Biochemist: A phenylalanine on one of the target's strands lies under several binder side chains at once. The target is a DUF6970 domain-containing protein from Bacteroidota, possibly just one domain of it, and we start from an 81-residue minibinder.

Target: MKKVIVLIIFYTLLFSGCEKNNYDAPGCIKDKIREFTKTVICDSGASVSLYILNGKNVYVFSDGSCGADLGAAVYSEDCYSLGFLGGITGNTIIQGVKFYDKADFVKRIWKN

Starting binder: MDIKDELIELFDYLEKDESLSPYLRRLLFSAKMNAKMLKRNGVPIPDEYKERFKEILMKAHDATDDEEVKEKIWKVVKKLQ

Folding the sequences together gives this model.
């Protein structure tokens, strides 16, 4: 009986160490966030943010800045690539408009 | 080998070349990190990225006196069109 109790406590401690990342996003975007957080280029300053562009949710995956001129990938809520902002190209255009002039920031979904 | 992997390897090689100026080495580091970003996203290299990569590679080509390094650069530039 004592060995079974110790095993149950050990399992409980293992599960308590697994934090839930309940992202407020479509399932395919949740999957992209999960992969992004495992493959970050910068140890800090990376983020995933929700914007509204032309009445639609778009998701901006920014790699931050760690001594590099890194950009941000932009995805539709259906997980289609809409292009990249900034980086070594300095691009500001998504779907034919200046993104930061026309898109409305909604919230930061994740940050490291 | 995928072209994004060839870019990452070449930029990493060039960035570590201490005969190149600090400015150029920082630019090569940034190019390497942008190539890593494109690979992670799994999309074809956009044309504006291809042009910027070629521009940076040509700066390195013109800065080095090593003919083997120049040839390494040319092989990758040709694959970018």
């Amino acid at each position: 009986m004592k060995k079974v109790i110790v095993l149950i406590i050990f399992y409980t401690l293992l599960f308590s160490g697994c934090e839930k990342n309940n992202y407020d996003a479509p399932g395919c975007i949740k999957d992209k966030i999960r992969e992004f957080t495992k493959t970050v280029i910068c140890d800090s300053g990376a983020s995933v943010s929700l914007y509204i562009l032309n009445g639609k949710n778009v998701y901006v995956f920014s790699d931050g800045s760690c001594g590099a001129d890194l950009g941000a990938a932009v995805y539709s809520e259906d997980c289609y690539s809409l292009g990249f902002l900034g980086g070594i190209t300095g691009n500001t255009i998504i779907q034919g408009v200046k993104f930061y002039d026309k898109a409305d920031f909604v919230k930061r979904i994740w940050k490291n | 080998m995928d072209i994004k992997d060839e870019l990452i390897e070449l930029f990493d090689y060039l960035e570590k070349d201490e005969s190149l100026s600090p400015y150029l080495r920082r630019l090569l580091f940034s190019a390497k990190m942008n190539a890593k970003m494109l690979k992670r996203n799994g999309v074809p290299i956009p044309d504006e990225y291809k042009e910027r990569f070629k521009e940076i590679l040509m700066k390195a080509h013109d800065a080095t006196d090593d003919e083997e390094v120049k040839e390494k650069i040319w092989k990758v530039v040709k694959k970018l069109q």

Structural biologist: That is the target's Phe84. The binder's second helix runs past it and along the target's loop from Gly67 to Leu70, while its third helix meets the target's Ile88 and Thr89. Every structure and every effect on binding here is a computer model's judgement, not a measurement.

Biochemist: What does Leu38→Phe do in the binder's second helix?

Structural biologist: It is predicted to strengthen binding. Both side chains rest against the target's Phe84, but a ring may suit that aromatic neighbour better. The binder's Tyr49 also gains hydrogen bonds to the target's Thr89 and Gly86 backbone. This mutant becomes the running best.

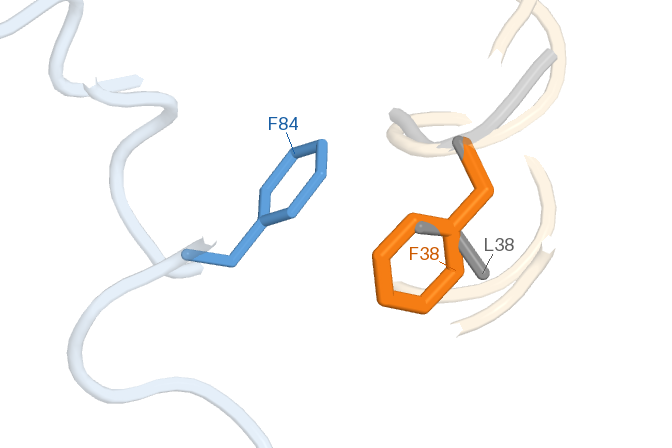
Leu38→Phe beside the target's Phe84, with the old side chain gray, the new one orange and target residues blue. Each close-up shows one of several predicted models, with close polar atoms joined by dashes; the text counts only contacts that most of the models share.

Biochemist: On top of that, Ser30→Met/Asn34→Met/Tyr49→Val?

Structural biologist: Predicted binding is much weaker. The methionines give up hydrogen bonds to the backbone of the target's Asp69 and Ile88, and valine, on the third helix, keeps only the contact with the target's Phe84. Greasy side chains probably leave those backbone groups without partners.

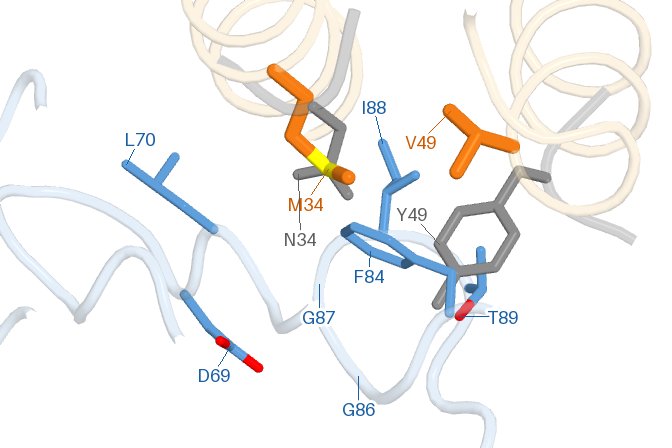
Tyr49→Val and Asn34→Met with the target's Asp69, Phe84, Ile88 and Thr89.

Biochemist: And Phe29→Tyr/Ser30→Asn/Arg52→Leu?

Structural biologist: That is expected to hurt badly. Tyr29 and Asn30 add hydrogen bonds to the target's Cys66 backbone and Asp69, respectively. However, Leu52, on the third helix, loses arginine's bond to the target's Ile88 backbone, and the binder's Tyr49 slips off the target's Phe84. Those losses may outweigh the gains.

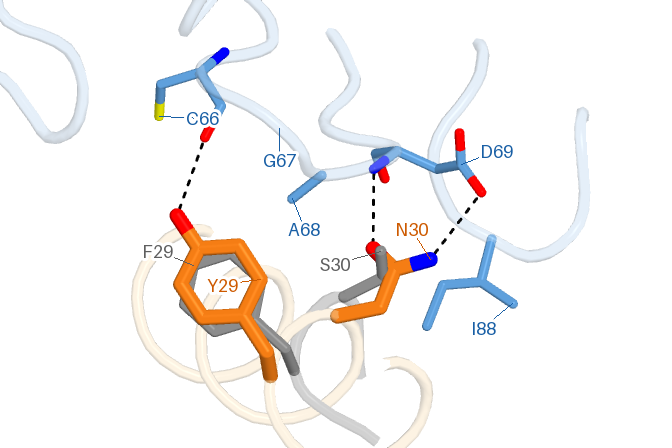
Ser30→Asn and Phe29→Tyr with the target's Cys66, Ala68 and Asp69.

Biochemist: What about Met37→Gln/Asn41→Phe/Val43→Ile?

Structural biologist: This mutant is predicted to bind more tightly and becomes the running best. On the second helix, Gln37 keeps methionine's contacts and adds hydrogen bonds to the target's Asp63 and Gly71 backbone. Asn41 reached only the target's Tyr75 and Phe84, whereas Phe41 also meets its Phe36, Phe61 and Ala73, a largely aromatic pocket. Ile43, in the following loop, merely grazes the target. The first two swaps look useful, though none is isolated here.

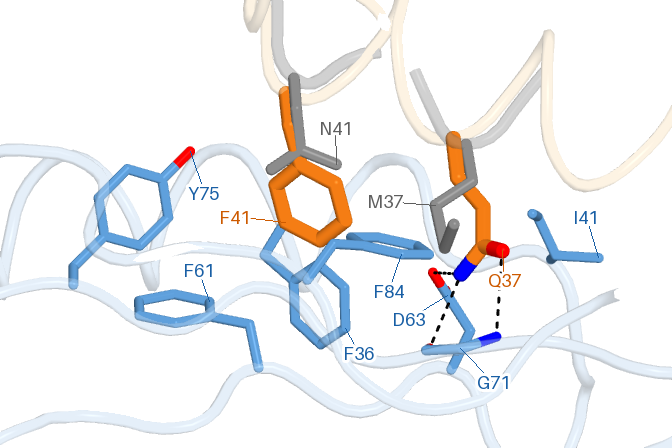
Met37→Gln and Asn41→Phe with the target's Phe36, Phe61, Asp63, Gly71, Tyr75 and Phe84.

Biochemist: Phe29→Tyr by itself?

Structural biologist: Predicted binding is essentially unchanged, so the running best keeps phenylalanine. Either ring leans on the target's Ala68, and the hydroxyl finds no partner this time.

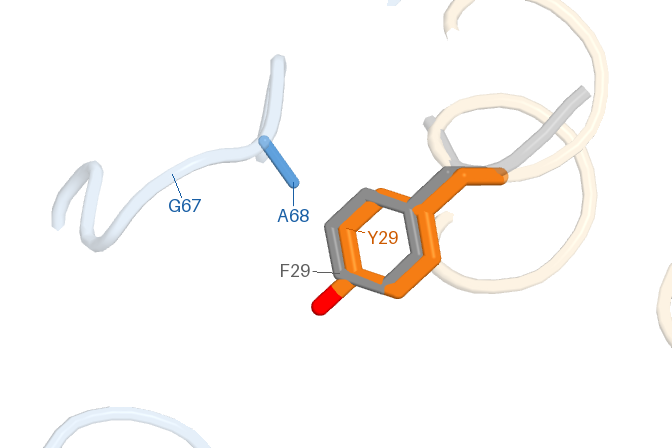
Phe29→Tyr beside the target's Gly67 and Ala68.

Biochemist: How about Phe29→Lys/Met33→Glu/Arg40→Phe, all in the second helix?

Structural biologist: It is predicted to weaken binding sharply, and the binder can no longer be placed reliably. Charges replace two nonpolar side chains that covered the target's Ala68. Arginine's salt bridge to the target's Asp63 and hydrogen bond to its Thr39 backbone are also beyond phenylalanine. Any of these could matter.

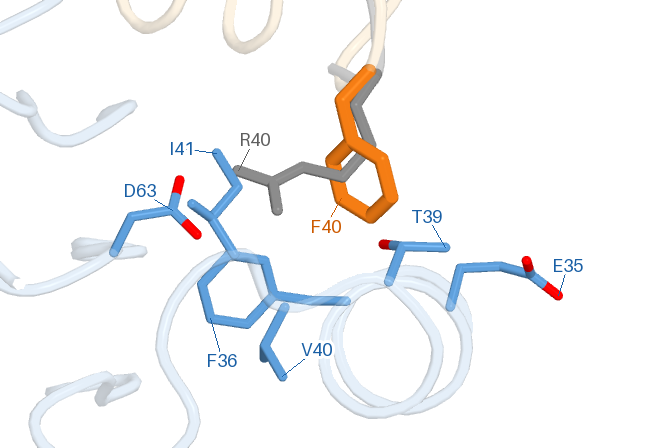
Arg40→Phe, laid onto the earlier design's pose, with the target's Phe36, Thr39 and Asp63.

Biochemist: Phe41→His alone?

Structural biologist: That swap is expected to hurt. Histidine gains a hydrogen bond to the target's Asp63 but loses the packing against its Phe61, Tyr75 and Phe84. A smaller, polar ring probably fills this pocket less well.

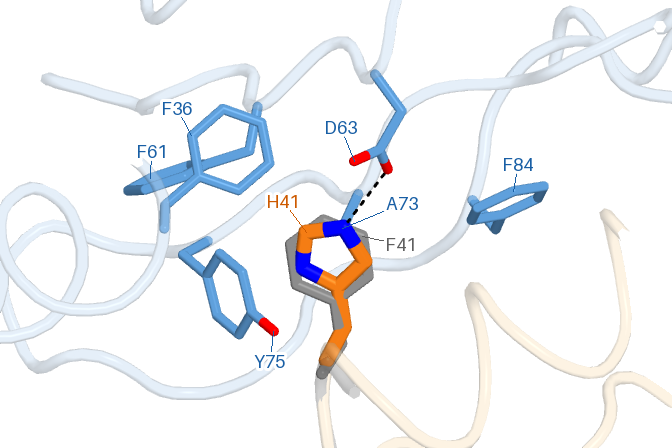
Phe41→His among the target's Phe36, Phe61, Asp63, Tyr75 and Phe84.

Biochemist: Then Met33→Phe/Gln37→Leu/Arg40→Pro?

Structural biologist: The mutant is predicted to bind far more weakly, and in a different position. Phe33 moves from the target's Ala68 region to its Phe84, Leu37 ends up by its Thr89 and Asn91, and Pro40 has no lasting contact. Both links to the target's Asp63 are gone, and proline may also distort the helix.

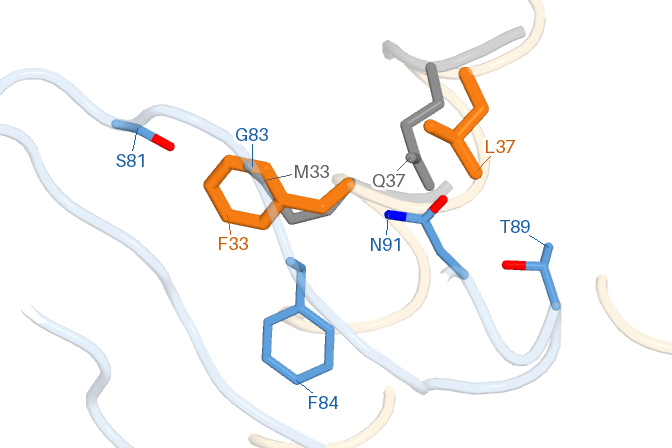
Gln37→Leu and Met33→Phe, with the old binder laid onto the new pose, near the target's Phe84, Thr89 and Asn91.

Biochemist: What happens with Phe38→Met/Phe41→Lys/Glu48→Gln?

Structural biologist: Expect it to hurt a great deal. Met38 still meets the target's Phe84, while Gln48, on the third helix, only brushes its Thr89. Lys41 forms a salt bridge with the target's Asp63 but abandons most of the pocket. As with histidine, a polar link seems a poor trade for that packing.

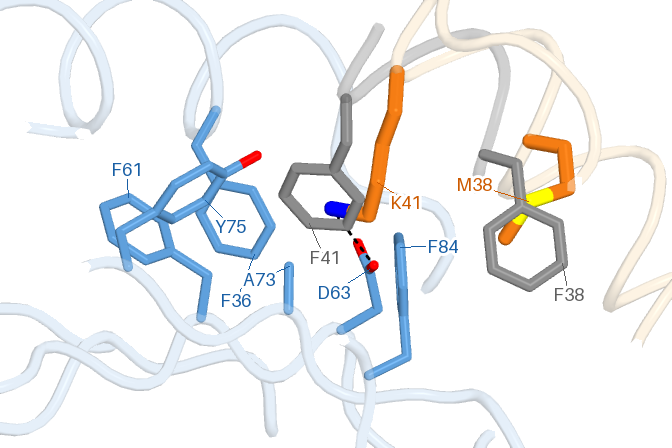
Phe41→Lys and Phe38→Met with the target's Phe36, Phe61, Asp63, Tyr75 and Phe84.

Biochemist: And Met33→Gln/Phe38→Leu/Phe53→His?

Structural biologist: A large drop in binding is predicted. Gln33 hardly reaches the target's nonpolar Ile41, Ala68 and Leu70, which methionine covered. Leu38 undoes the earlier gain, and His53 sets a polar ring against the target's Ile88. The binder's Asn34 also loses both its bonds to the target's backbone, so there are several possible causes.

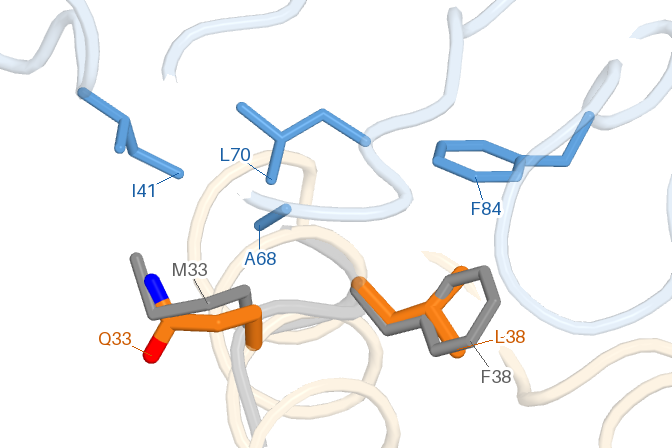
Met33→Gln and Phe38→Leu with the target's Ile41, Ala68, Leu70 and Phe84.

Biochemist: Next, Ser30→Asp/Glu48→Asp/Tyr49→Phe?

Structural biologist: These are expected to help, giving a new running best. The shorter Asp48 adds a hydrogen bond to the target's Thr89. Phe49 sheds tyrosine's hydrogen bonds but lies against the target's Phe84, Gly87, Ile88 and Thr89. Asp30 keeps serine's bond to the target's Asp69 backbone despite the nearby like charge, and the binder's Arg26 now bonds to the target's Gly67 backbone. The credit cannot be divided.

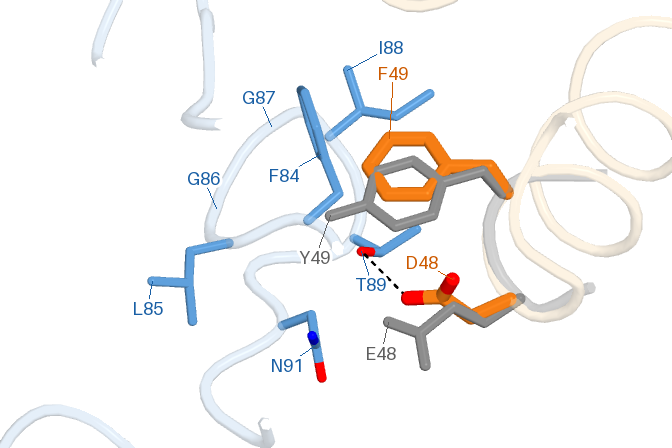
Tyr49→Phe and Glu48→Asp with the target's Phe84, Gly87, Ile88 and Thr89.

Biochemist: From there, Arg26→Gln/Asn34→Ala/Phe49→Leu?

Structural biologist: Binding is predicted to be far weaker, with no dependable placement of the binder. Alanine cannot make asparagine's bonds to the backbone of the target's Asp69 and Ile88, which is a plausible cause. But the arginine that reached the target's Gly67 and the ring by its Phe84 are replaced too.

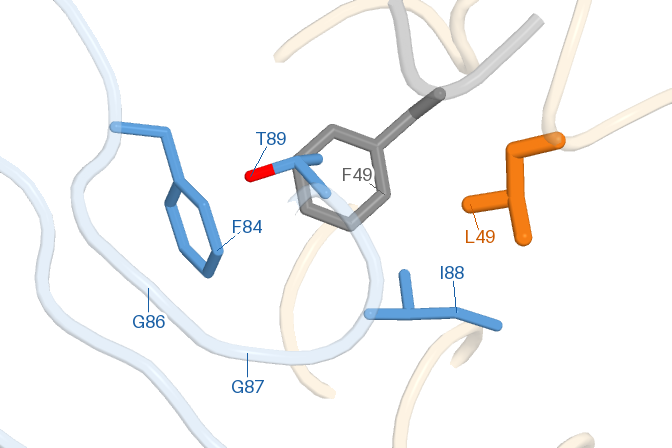
Phe49→Leu with the target's Phe84, Gly87, Ile88 and Thr89.

Biochemist: What of Met33→Ile/Phe41→Thr/Asp48→Gln?

Structural biologist: They are predicted to weaken binding greatly. Ile33 still covers the target's Ala68 and adds its Leu70, but Gln48 loses the hydrogen bond to its Thr89. Thr41 just skims the target's Tyr75, and the vacated pocket is my main suspect.

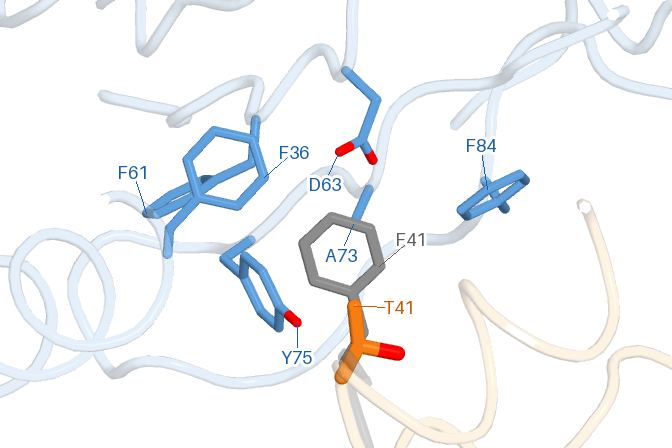
Phe41→Thr among the target's Phe36, Phe61, Ala73, Tyr75 and Phe84.

Biochemist: And Asp30→Asn/Asn34→Gln/Phe38→Trp?

Structural biologist: This mutant is predicted to bind much more weakly. Neither Asn30 nor Gln34 bonds to the target's Asp69 backbone as its predecessor did, although Gln34 still holds the target's Ile88. Trp38 stays against the target's Phe84. The longer amide or bulkier ring may disturb a close fit.

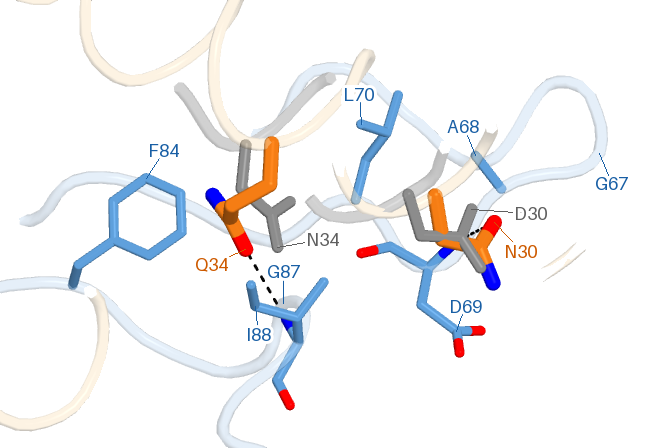
Asn34→Gln and Asp30→Asn with the target's Ala68, Asp69 and Ile88.

Biochemist: Gln37→Asn on its own?

Structural biologist: It is expected to hurt severely. Asparagine still bonds to the target's Asp63, but its backbone partner switches from the target's Gly71 to Leu70, and glutamine's packing, including that against the target's Phe84, disappears. The binder's Asp30 also lets go of the target's Asp69. Glutamine's extra carbon apparently lets it pack and bond at once.

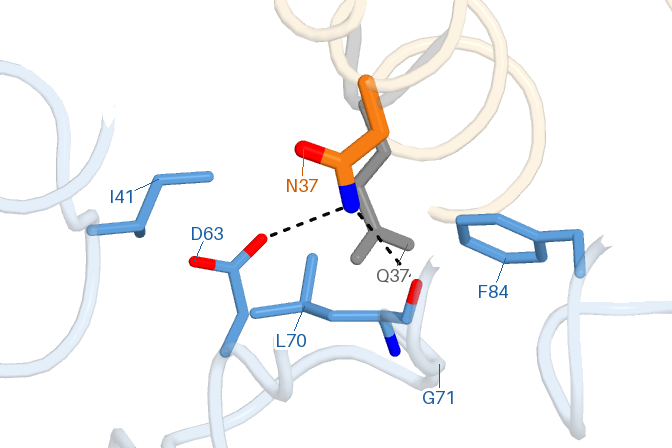
Gln37→Asn with the target's Asp63, Leu70, Gly71 and Phe84.

Biochemist: How does Glu15→Ser/Phe29→Tyr/Lys78→Ala fare?

Structural biologist: It is predicted to leave binding about the same, and is not kept. Positions 15 and 78, on the binder's first and fourth helices, make no persistent target contact before or after. Tyr29 touches the target's Gly67 and Ala68 only lightly, again without benefit.

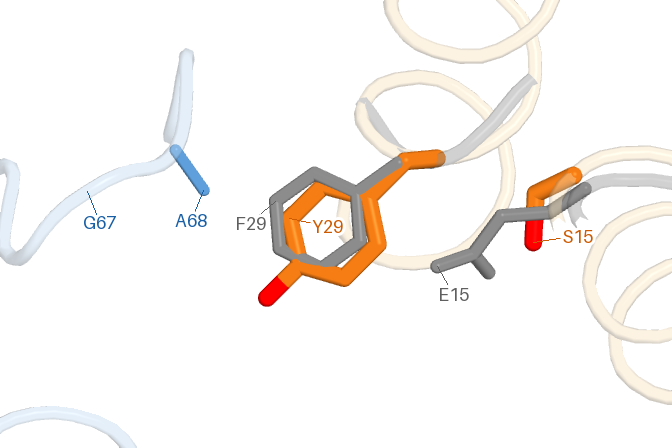
Phe29→Tyr and Glu15→Ser, shown with the target's Gly67 and Ala68.

Biochemist: And Asp30→Arg/Asp48→Ser/Phe49→Tyr?

Structural biologist: Weaker binding is predicted. Tyr49 makes hydrogen bonds to the target's Phe84, Gly86 and Thr89, but Ser48 loses its own to Thr89. Arg30 forms no salt bridge with the target's Asp69, and the binder's positions 26, 30 and 34 all lose backbone partners in that loop. Those losses probably dominate.

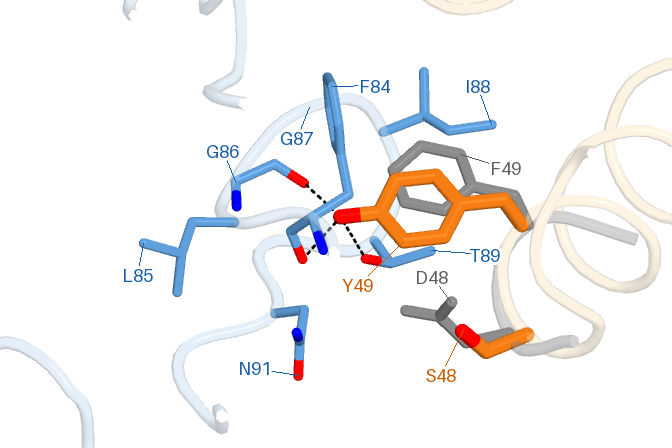
Phe49→Tyr and Asp48→Ser with the target's Phe84, Gly86 and Thr89.

Biochemist: What about just Phe49→Ser?

Structural biologist: No real change in binding is predicted, so the running best stands. Serine gives up the ring's packing and scarcely reaches the target's Thr89. The contacts don't explain this tolerance, but it cautions against blaming position 49 for the earlier losses.

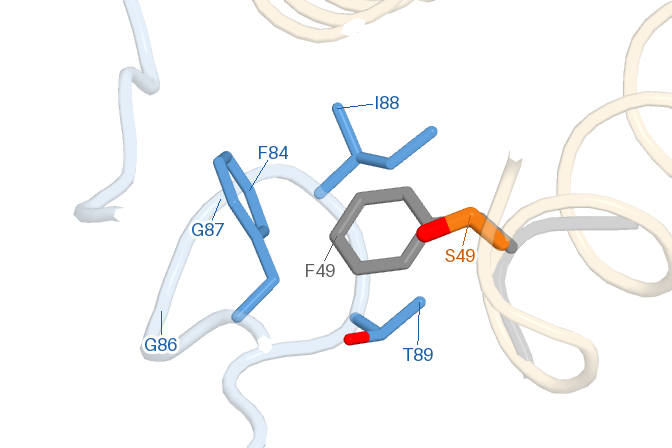
Phe49→Ser with the target's Phe84, Gly87, Ile88 and Thr89.

Biochemist: Which design is best overall?

Structural biologist: The one carrying Ser30→Asp/Met37→Gln/Leu38→Phe/Asn41→Phe/Val43→Ile/Glu48→Asp/Tyr49→Phe. It is predicted to bind far more tightly than the start, with a confidently modelled interface.

Final binder: MDIKDELIELFDYLEKDESLSPYLRRLLFDAKMNAKQFKRFGIPIPDDFKERFKEILMKAHDATDDEEVKEKIWKVVKKLQ

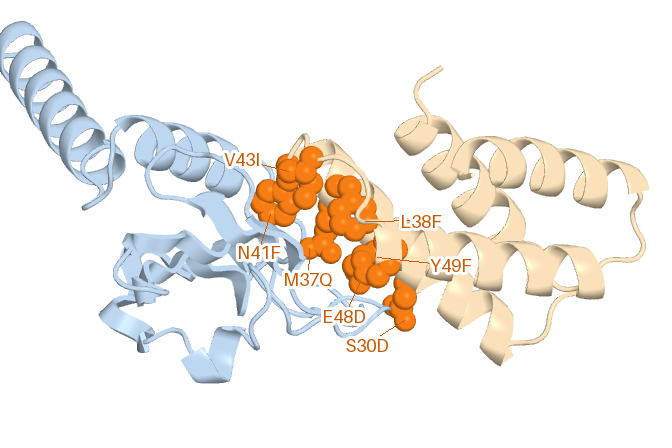
The final complex, with the target pale blue, the binder pale orange and side chains that differ from the start as orange spheres.

Biochemist: So what does this target want from a binder?

Structural biologist: The predictions favor a second helix that pairs aromatic packing with well-placed hydrogen bonds. Single swaps support phenylalanine at binder position 41 for the target's aromatic pocket, phenylalanine at 38 against its Phe84, and glutamine at 37, reaching its Asp63 and Gly71.

Combined swaps give less certain support for the binder's Asn34 and Asp30 bonding to the target's loop backbone, a nonpolar residue at 33 over its Ala68, Arg40 by its Asp63, and Asp48 by its Thr89. Binder position 29 accepts phenylalanine or tyrosine, and 49 tolerates even serine. The predictions argue against polar or small residues at 41, shortening 37, and giving up the hydrogen bonds to the target's Asp69 and Ile88 backbone.